Q: What is the target, and what are the starting sequences meant to bind on it?

Target: MREEEIFGRMLQEERKAKNISQEKLAKLAGLDRTFISLIENGKRSPTFSTILKICSSLDIAPSELFSIYEKKDPDYRIRKGGKQ

Starting nanobody: QVQLVESGGGLVQAGASLRLSCAASGSTSGFGRAIVGWYRQAPGKQRELVAAILGYNDYTNYADSVKGRFTISRDRAKNMVYLQMNSLKPEDTAVYYCNFFLVLRRGSEESWGQGTQVTVSS

Predicted starting complex, target first:
Amino acid sequence: MREEEIFGRMLQEERKAKNISQEKLAKLAGLDRTFISLIENGKRSPTFSTILKICSSLDIAPSELFSIYEKKDPDYRIRKGGKQ
Amino acid sequence: QVQLVESGGGLVQAGASLRLSCAASGSTSGFGRAIVGWYRQAPGKQRELVAAILGYNDYTNYADSVKGRFTISRDRAKNMVYLQMNSLKPEDTAVYYCNFFLVLRRGSEESWGQGTQVTVSS
Repeated sequence: MREEEIFGRMLQEERKAKNISQEKLAKLAGLDRTFISLIENGKRSPTFSTILKICSSLDIAPSELFSIYEKKDPDYRIRKGGKQ
Repeated sequence: QVQLVESGGGLVQAGASLRLSCAASGSTSGFGRAIVGWYRQAPGKQRELVAAILGYNDYTNYADSVKGRFTISRDRAKNMVYLQMNSLKPEDTAVYYCNFFLVLRRGSEESWGQGTQVTVSS
């Protein structure tokens, strides 16, 4: 829930900053507009394949998208072992 | 601004092939990373995506109705976009539009061609 809400809001902000409608994004990514709306509202978790298609449609590297996500979710931790 | 000119449309019989071309000119420095594609519009219907090549990684997407029959490609050196249309059906009758969509860090730029008519008779 919390992760989906953060991801969805982030995705919406990135899409709007690029002047891309939900319908345009869905068409480019090969998805339904309703599915984009569900993701953006935090009601659906996208698959990895879906995330890659969205990244290509927004002209953003997957690494950059997740860097933005990590800045918005301060509890997200992916590294193990030695901390810096 | 990018200018787009389509060509290759025409009247053909069902089962035939056509190849559409789209020439980009003007401010084409972003062509290599732009999302390029073909849309079509039949009378009384909404314009629909037929095929697109996404960004610099060249992922392709096709409408379900054309998968396996149509192939989109581009030539970055010549600023050309192509649509190979095989096994044409009367349902493919429409005006076909080339689209150029350049995503920026903030905003985007979109250009459309004037369209080329494709008519498929049974």

A: The target is a putative transcriptional regulator from Methanoregula, possibly just one domain of it. The mostly helical site lies around target Ala17 to Gly30 and Ser56 to Asp59, mixing hydrophobic Ile20 and Leu28 with charged Lys18, Lys24, Lys27 and Asp59. Numbering is sequential along each chain, with no antibody scheme. All structures and outcomes here are computed predictions, not assay results.

Q: How would you characterise the impact of L54D/L104I on the bound state?

A: Binder Leu54 in CDR2 rests against target Leu28 and Ser56, and the backbone of binder Leu104 in CDR3 hydrogen-bonds to target Lys18. The modelled bound state is destabilised, so the starting sequence remains the working design. No reliable pose emerges. A charge beside a leucine may be costly, though neither substitution is isolated.

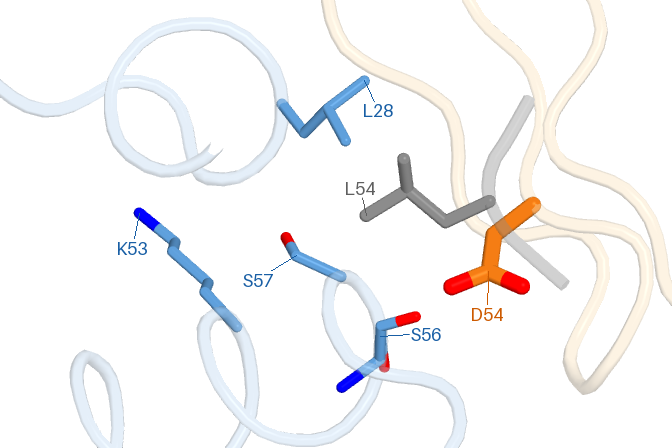
L54D overlaid on the earlier pose, with the old side chain gray, the new one orange, and target Leu28, Lys53, Ser56 and Ser57 blue. Dashes in these pictures mark polar contacts in a single prediction; the discussion ignores those that don't recur across predictions.

Q: Does F101L confer improved recognition of the target?

A: Binder Phe101 in CDR3 lies against target Ile20 and Lys24. Yes, predicted recognition improves, and F101L is kept. The leucine only grazes target Lys24 and Leu28, while binder Val103 gains contact with target Leu58. A smaller hydrophobe may let the loop settle better.

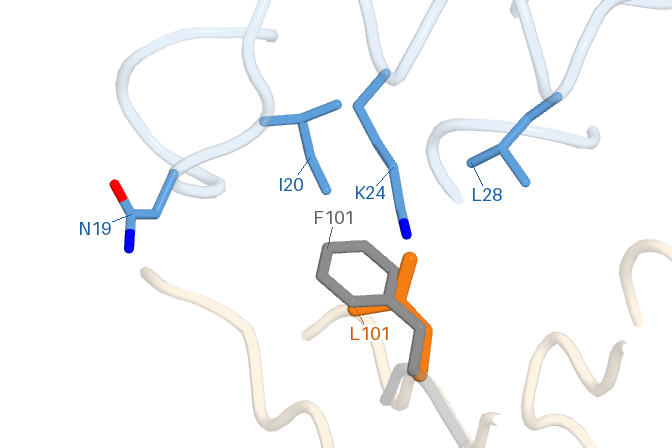
F101L with target Asn19, Ile20, Lys24 and Leu28.

Q: L101Q/S108R: good idea or bad idea for binding?

A: Binder Leu101 makes those light contacts, and binder Ser108 in CDR3 hydrogen-bonds to the backbone of target Lys18. Bad idea; predicted binding drops sharply, and the candidate is discarded. Its placement is uncertain. Added polarity at 101 or a bulky cation near the target's lysines could be responsible.

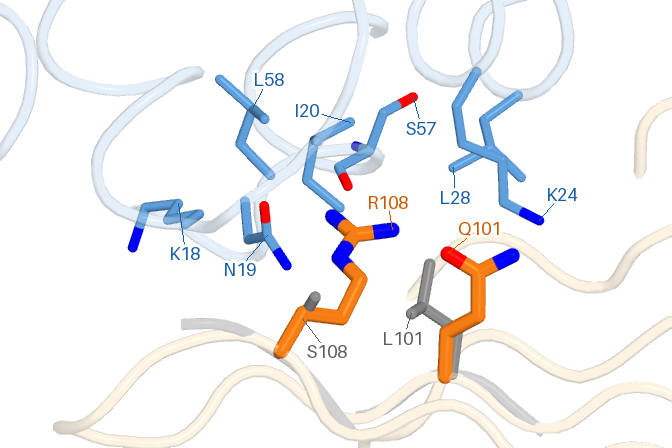
L101Q/S108R on the earlier pose, with target Lys18, Asn19, Ile20, Lys24, Leu28, Ser57 and Leu58.

Q: What does N61Q/R105K do to the bound state?

A: Binder Asn61 in CDR2 hydrogen-bonds to the backbone of target Lys27; binder Arg105 in CDR3 brushes target Ala17 and Lys18. The modelled complex is stabilised, and both substitutions carry forward. The glutamine sits against target Gly30, while the lysine keeps the same light contacts. Glutamine's longer reach may help, but the credit cannot be divided.

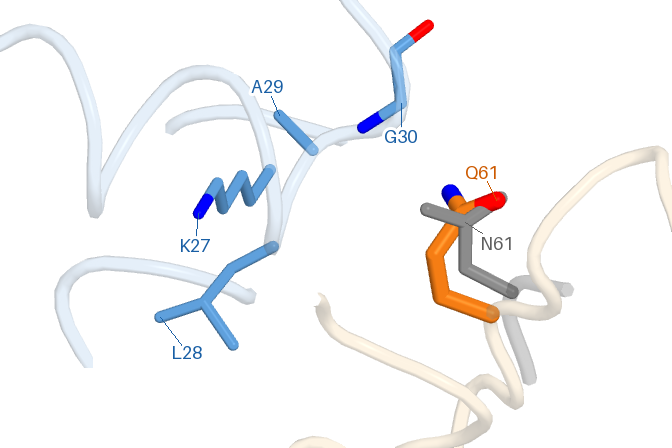
N61Q with target Lys27, Leu28, Ala29 and Gly30.

Q: Does L54N/Q61N improve recognition?

A: Binder Leu54 contacts target Leu28 and Ser56, and binder Gln61 contacts target Gly30. No, predicted recognition worsens greatly, and neither is kept. There is no dependable pose. Position 54 may need a nonpolar side chain, though the reversion at 61 could also contribute.

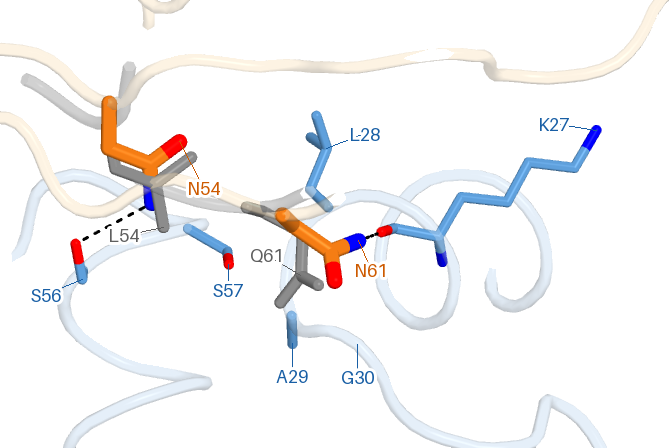
L54N/Q61N with target Lys27, Leu28, Ala29, Gly30, Ser56 and Ser57.

Q: Is L54M/L104F a good or bad idea for binding?

A: Binder Leu54 still meets target Leu28 and Ser56, and binder Leu104 bonds through its backbone to target Lys18. Good idea; predicted affinity rises, and both join the working design. The new residues preserve those contacts, while binder Val103 loses target Leu58. Flexible methionine may fit better, but the contacts do not explain the gain.

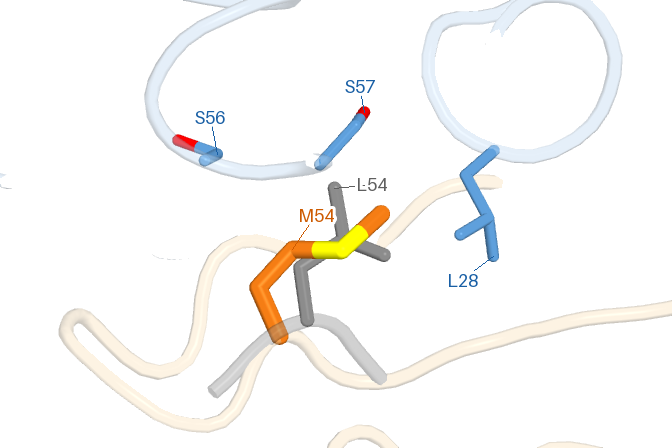
L54M with target Leu28, Ser56 and Ser57.

Q: How does I35L/N57R affect the bound state?

A: Binder Ile35 in CDR1 nestles against target Leu28 and Ser57; binder Asn57 in CDR2 hydrogen-bonds to target Ser56. The computed bound state is destabilised, so the pair is dropped. The leucine retains only target Ser57, and the arginine finds no lasting partner. Binder Arg47 loses its backbone bond to target Lys27, and binder Tyr56 loses target Asp59 and Ala61, suggesting a wider shift.

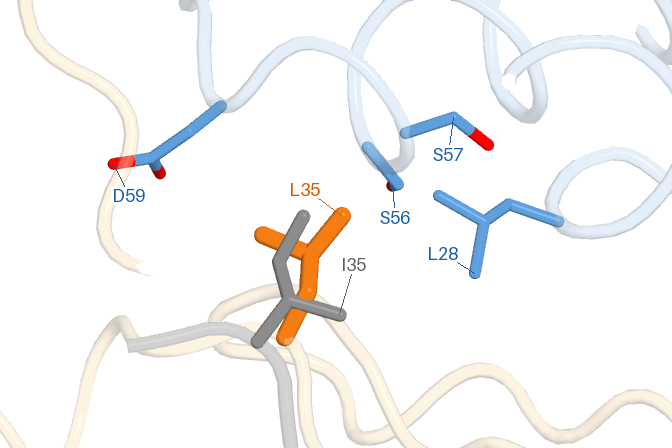
I35L with target Leu28, Ser56, Ser57 and Asp59.

Q: Is the target recognised better with I35L/Y59I?

A: Binder Ile35 meets target Leu28 and Ser57, while binder Tyr59 in CDR2 skims target Lys53 and Ser56. No, predicted recognition is far worse, and the working design stands. The leucine keeps its predecessor's partners, and the new isoleucine grazes target Ser56. The same binder Arg47 and Tyr56 contacts disappear, which may contribute.

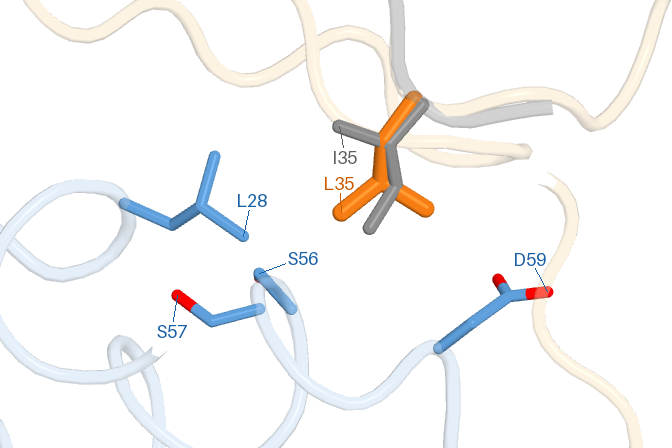
I35L beside target Leu28, Ser56, Ser57 and Asp59.

Q: Y56I/Y59I: good or bad for binding?

A: Binder Tyr56 in CDR2 bonds through its backbone to target Asp59 and leans on target Ala61; binder Tyr59 skims target Lys53 and Ser56. Bad; expected binding falls steeply, and neither is kept. The candidate cannot be placed reliably. Removing both aromatic rings may unsettle CDR2.

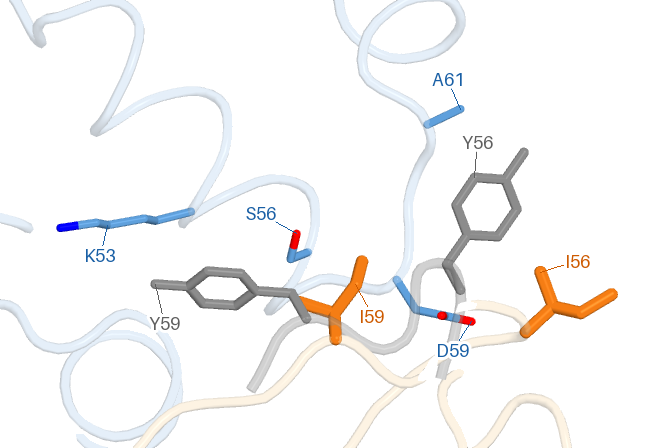
Y56I/Y59I on the earlier pose, with target Lys53, Ser56, Asp59 and Ala61.

Q: What is the impact of I35L/Y56I on the bound state?

A: Binder Ile35 contacts target Leu28 and Ser57, and binder Tyr56 contacts target Asp59 and Ala61. The predicted complex is destabilised, and the candidate is set aside. The leucine now meets target Ser57 and Asp59, while the new isoleucine has no stable contact. Target Ser56 loses binder Met54 and Asn57 but gains binder Tyr59, so CDR2 seems to shift.

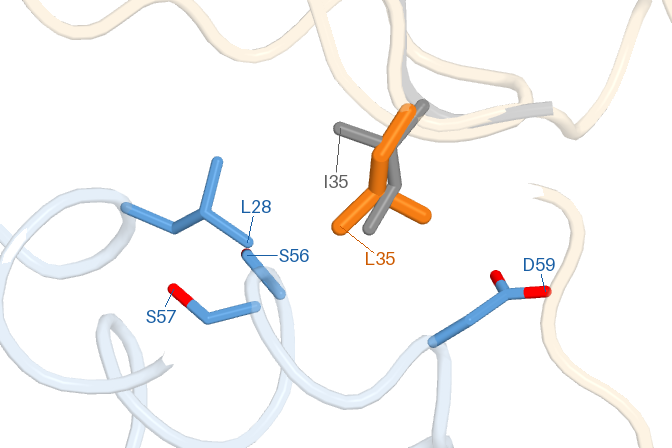
I35L among target Leu28, Ser56, Ser57 and Asp59.

Q: Does E110A confer improved recognition?

A: Binder Glu110 in CDR3 forms a salt bridge with target Lys24. No, predicted recognition worsens greatly, so glutamate stays. No trustworthy pose remains. Alanine cannot pair with the lysine's charge, and this lone substitution suggests the bridge is an anchor.

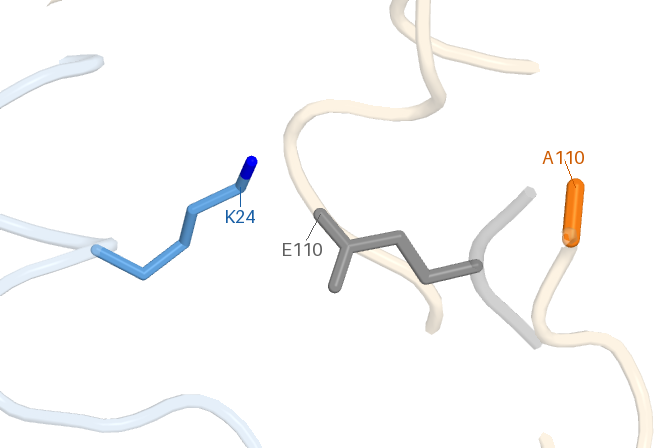
E110A on the earlier pose, with target Lys24.

Q: I35L alone: good idea or bad?

A: Binder Ile35 rests on target Leu28 and Ser57. Bad idea; predicted binding drops, and isoleucine stays. Leucine touches target Ser57 and Asp59 instead. Isoleucine's branching near the backbone probably fits better. Losing target Leu28 cannot explain every case, since I35L/Y59I keeps that contact.

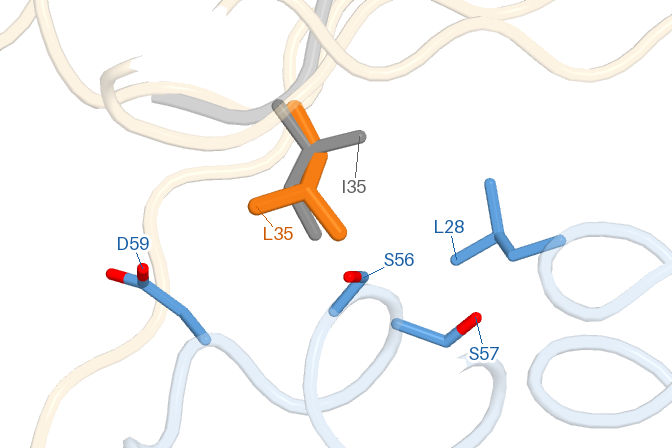
I35L near target Leu28, Ser56, Ser57 and Asp59.

Q: How would you characterise the bound state with Y56R/L101G?

A: Binder Tyr56 engages target Asp59 and Ala61; binder Leu101 grazes target Lys24 and Leu28. The modelled state is strongly destabilised, and the pair is discarded. Its pose is unresolved. Glycine may loosen CDR3, or arginine may be a poor replacement for the ring.

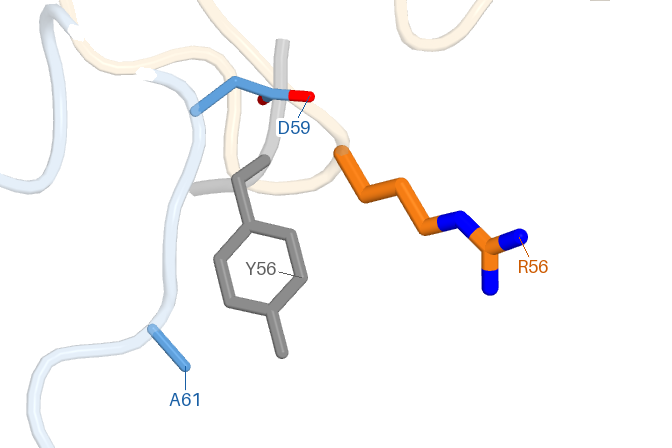
Y56R on the earlier pose, with target Asp59 and Ala61.

Q: Does M54A/Y59I improve recognition?

A: Binder Met54 lies against target Leu28 and Ser56; binder Tyr59 skims target Lys53 and Ser56. No, computed recognition worsens, and neither is kept. Both new residues reach only target Ser56, the isoleucine faintly. Hydrogen bonds from binder Gln61 to target Ala29 and binder Phe104 to target Lys18 also vanish. Alanine is probably too short to cover target Leu28.

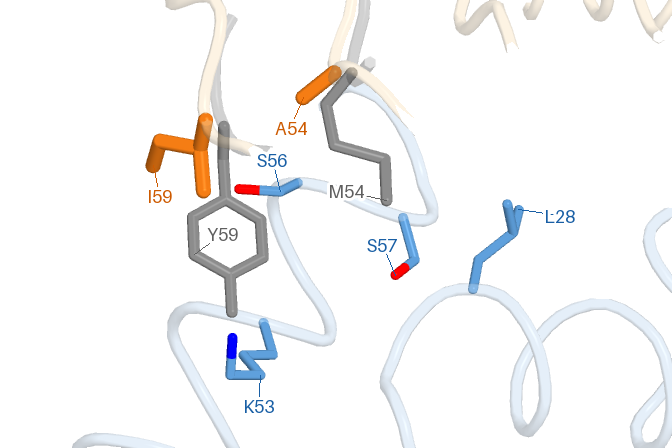
M54A/Y59I with target Leu28, Lys53, Ser56 and Ser57.

Q: Is G55T/N57E good or bad for binding?

A: Binder Gly55 in CDR2 just reaches target Asp59, and binder Asn57 hydrogen-bonds to target Ser56. Bad; predicted binding drops sharply, and the working design stands. The threonine contacts and hydrogen-bonds to target Asp59, but the glutamate has no steady partner. Binder Tyr59 settles on target Ser56, while binder Tyr56 loses its contacts and binder Gln61 its hydrogen bond. The loop may need glycine's flexibility, or target Asp59 may repel the glutamate.

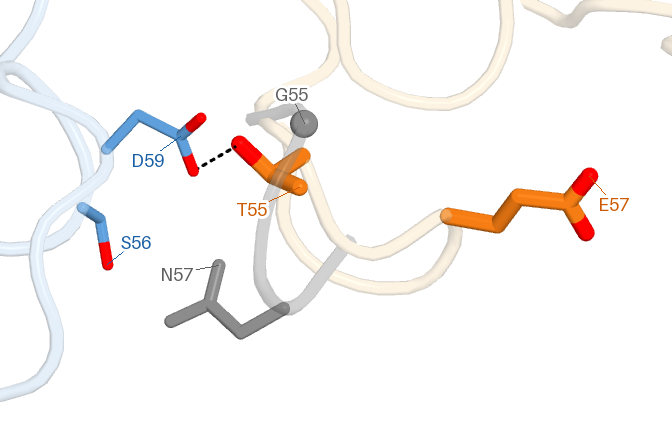
G55T/N57E with target Ser56 and Asp59.

Q: What does S108T do to the bound state?

A: Binder Ser108 hydrogen-bonds to the backbone of target Lys18 and Asn19. The predicted bound state is destabilised, so serine stays. Threonine trades those bonds for contact with target Ile20. Its extra methyl probably disturbs the close approach they require.

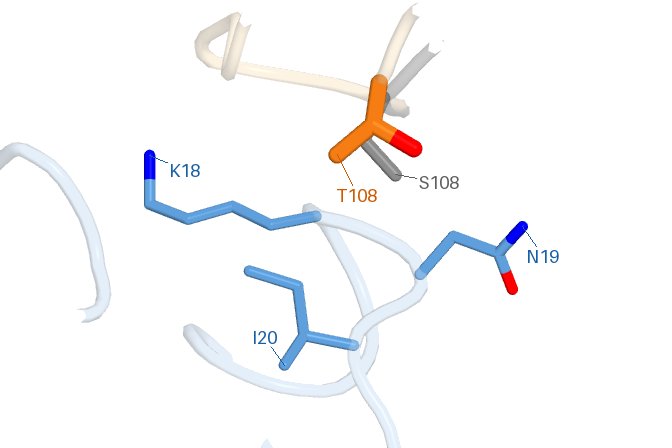
S108T with target Lys18, Asn19 and Ile20.

Q: Does F104V/G107N confer better recognition?

A: In CDR3, the backbones of binder Phe104 and Gly107 bond to target Lys18 and Ala17, respectively. No, predicted recognition worsens, and the pair is dropped. The asparagine keeps its backbone bond, but the valine merely brushes target Lys18. Either substitution might distort the loop.

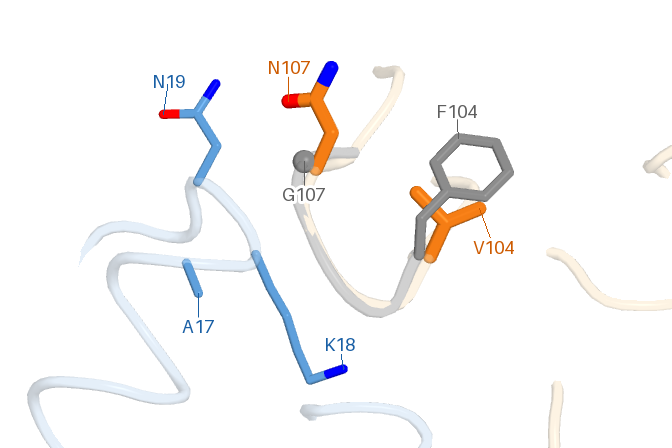
F104V/G107N with target Ala17, Lys18 and Asn19.

Q: N57R/Y59I: good idea or bad idea?

A: Binder Asn57 hydrogen-bonds to target Ser56, and binder Tyr59 skims target Lys53 and Ser56. Good idea; predicted affinity rises, and both carry forward. The arginine has no lasting contact, and the isoleucine grazes target Ser56. Binder Tyr56 loses its contacts and binder Phe104 its backbone bond, so the contacts do not explain the gain. Each substitution also appears in discarded candidates, suggesting that the accompanying change matters.

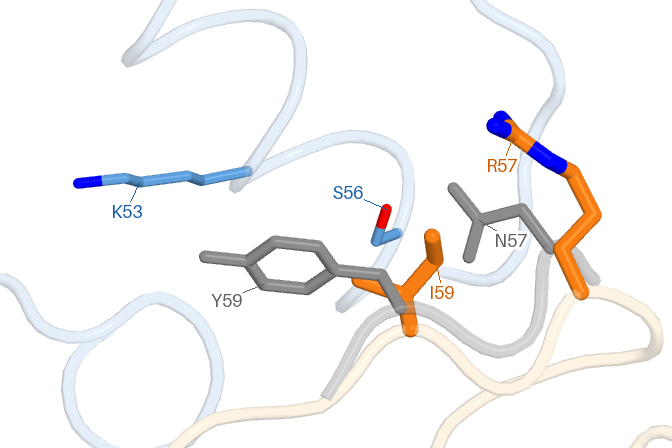
N57R/Y59I with target Lys53 and Ser56.

Q: How does N99Y/G107Y affect the bound state?

A: Binder Asn99 in CDR3 hydrogen-bonds to target Lys24, and binder Gly107 pairs backbone to backbone with target Ala17. The modelled complex is strongly destabilised, and neither is kept. No convincing placement emerges. Large rings may crowd either close polar contact.

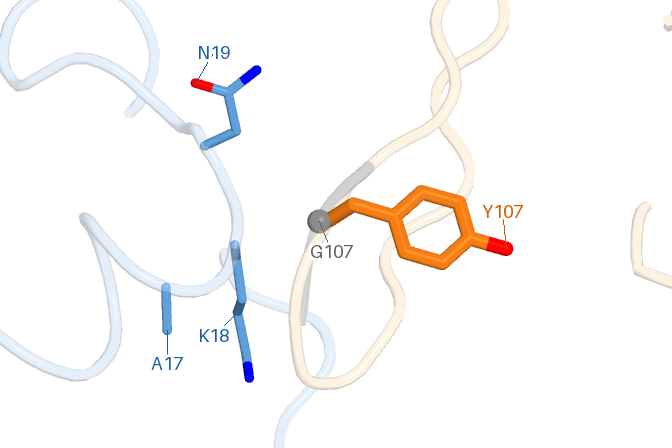
G107Y on the earlier pose, with target Ala17, Lys18 and Asn19.

Q: Which design is best overall?

A: The one carrying L54M/N57R/Y59I/N61Q/F101L/L104F/R105K. It is predicted to bind far better than the start, with moderate confidence in its interface.

Final design: QVQLVESGGGLVQAGASLRLSCAASGSTSGFGRAIVGWYRQAPGKQRELVAAIMGYRDITQYADSVKGRFTISRDRAKNMVYLQMNSLKPEDTAVYYCNFLLVFKRGSEESWGQGTQVTVSS

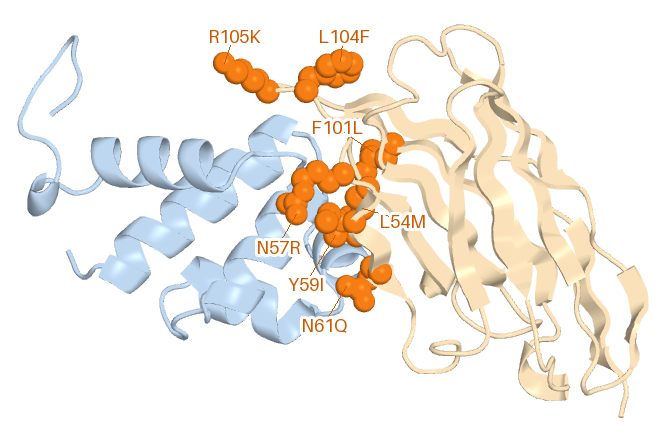
The final complex, with the target pale blue, the binder pale orange and side chains that differ from the start as orange spheres.

Q: What does this target want from a binder?

A: The predictions favor polar partners around target Lys24: acidic binder Glu110, supported by hydrogen bonds from binder Tyr39 and Asn99. Binder Arg33 supplies a positive charge for target Asp59.

Over target Leu28, they favor well-shaped hydrophobes, with isoleucine at binder 35 and methionine or leucine at 54. Nearby, binder Leu49 and the backbone of binder Arg47 hold target Lys27, while binder Gln61 reaches target Ala29 and Gly30.

In CDR3, they favor leucine at 101 and small residues at 107 and 108, where glycine and serine bond to the target backbone from Ala17 to Asn19. Binder Val103 lies against target Lys18, Ile20 and Asp59, and the backbone of binder Lys105 bonds to target Lys18. Binder Arg57 and Ile59 are favored as a pair, for unclear reasons.

The clearest substitutions to avoid are E110A, I35L and S108T, each unfavorable alone in the predictions. Paired substitutions also argue, less firmly, against polar or tiny residues at binder 54 and 101, replacing binder Gly55 or Tyr56, and bulky rings at binder 99 and 107.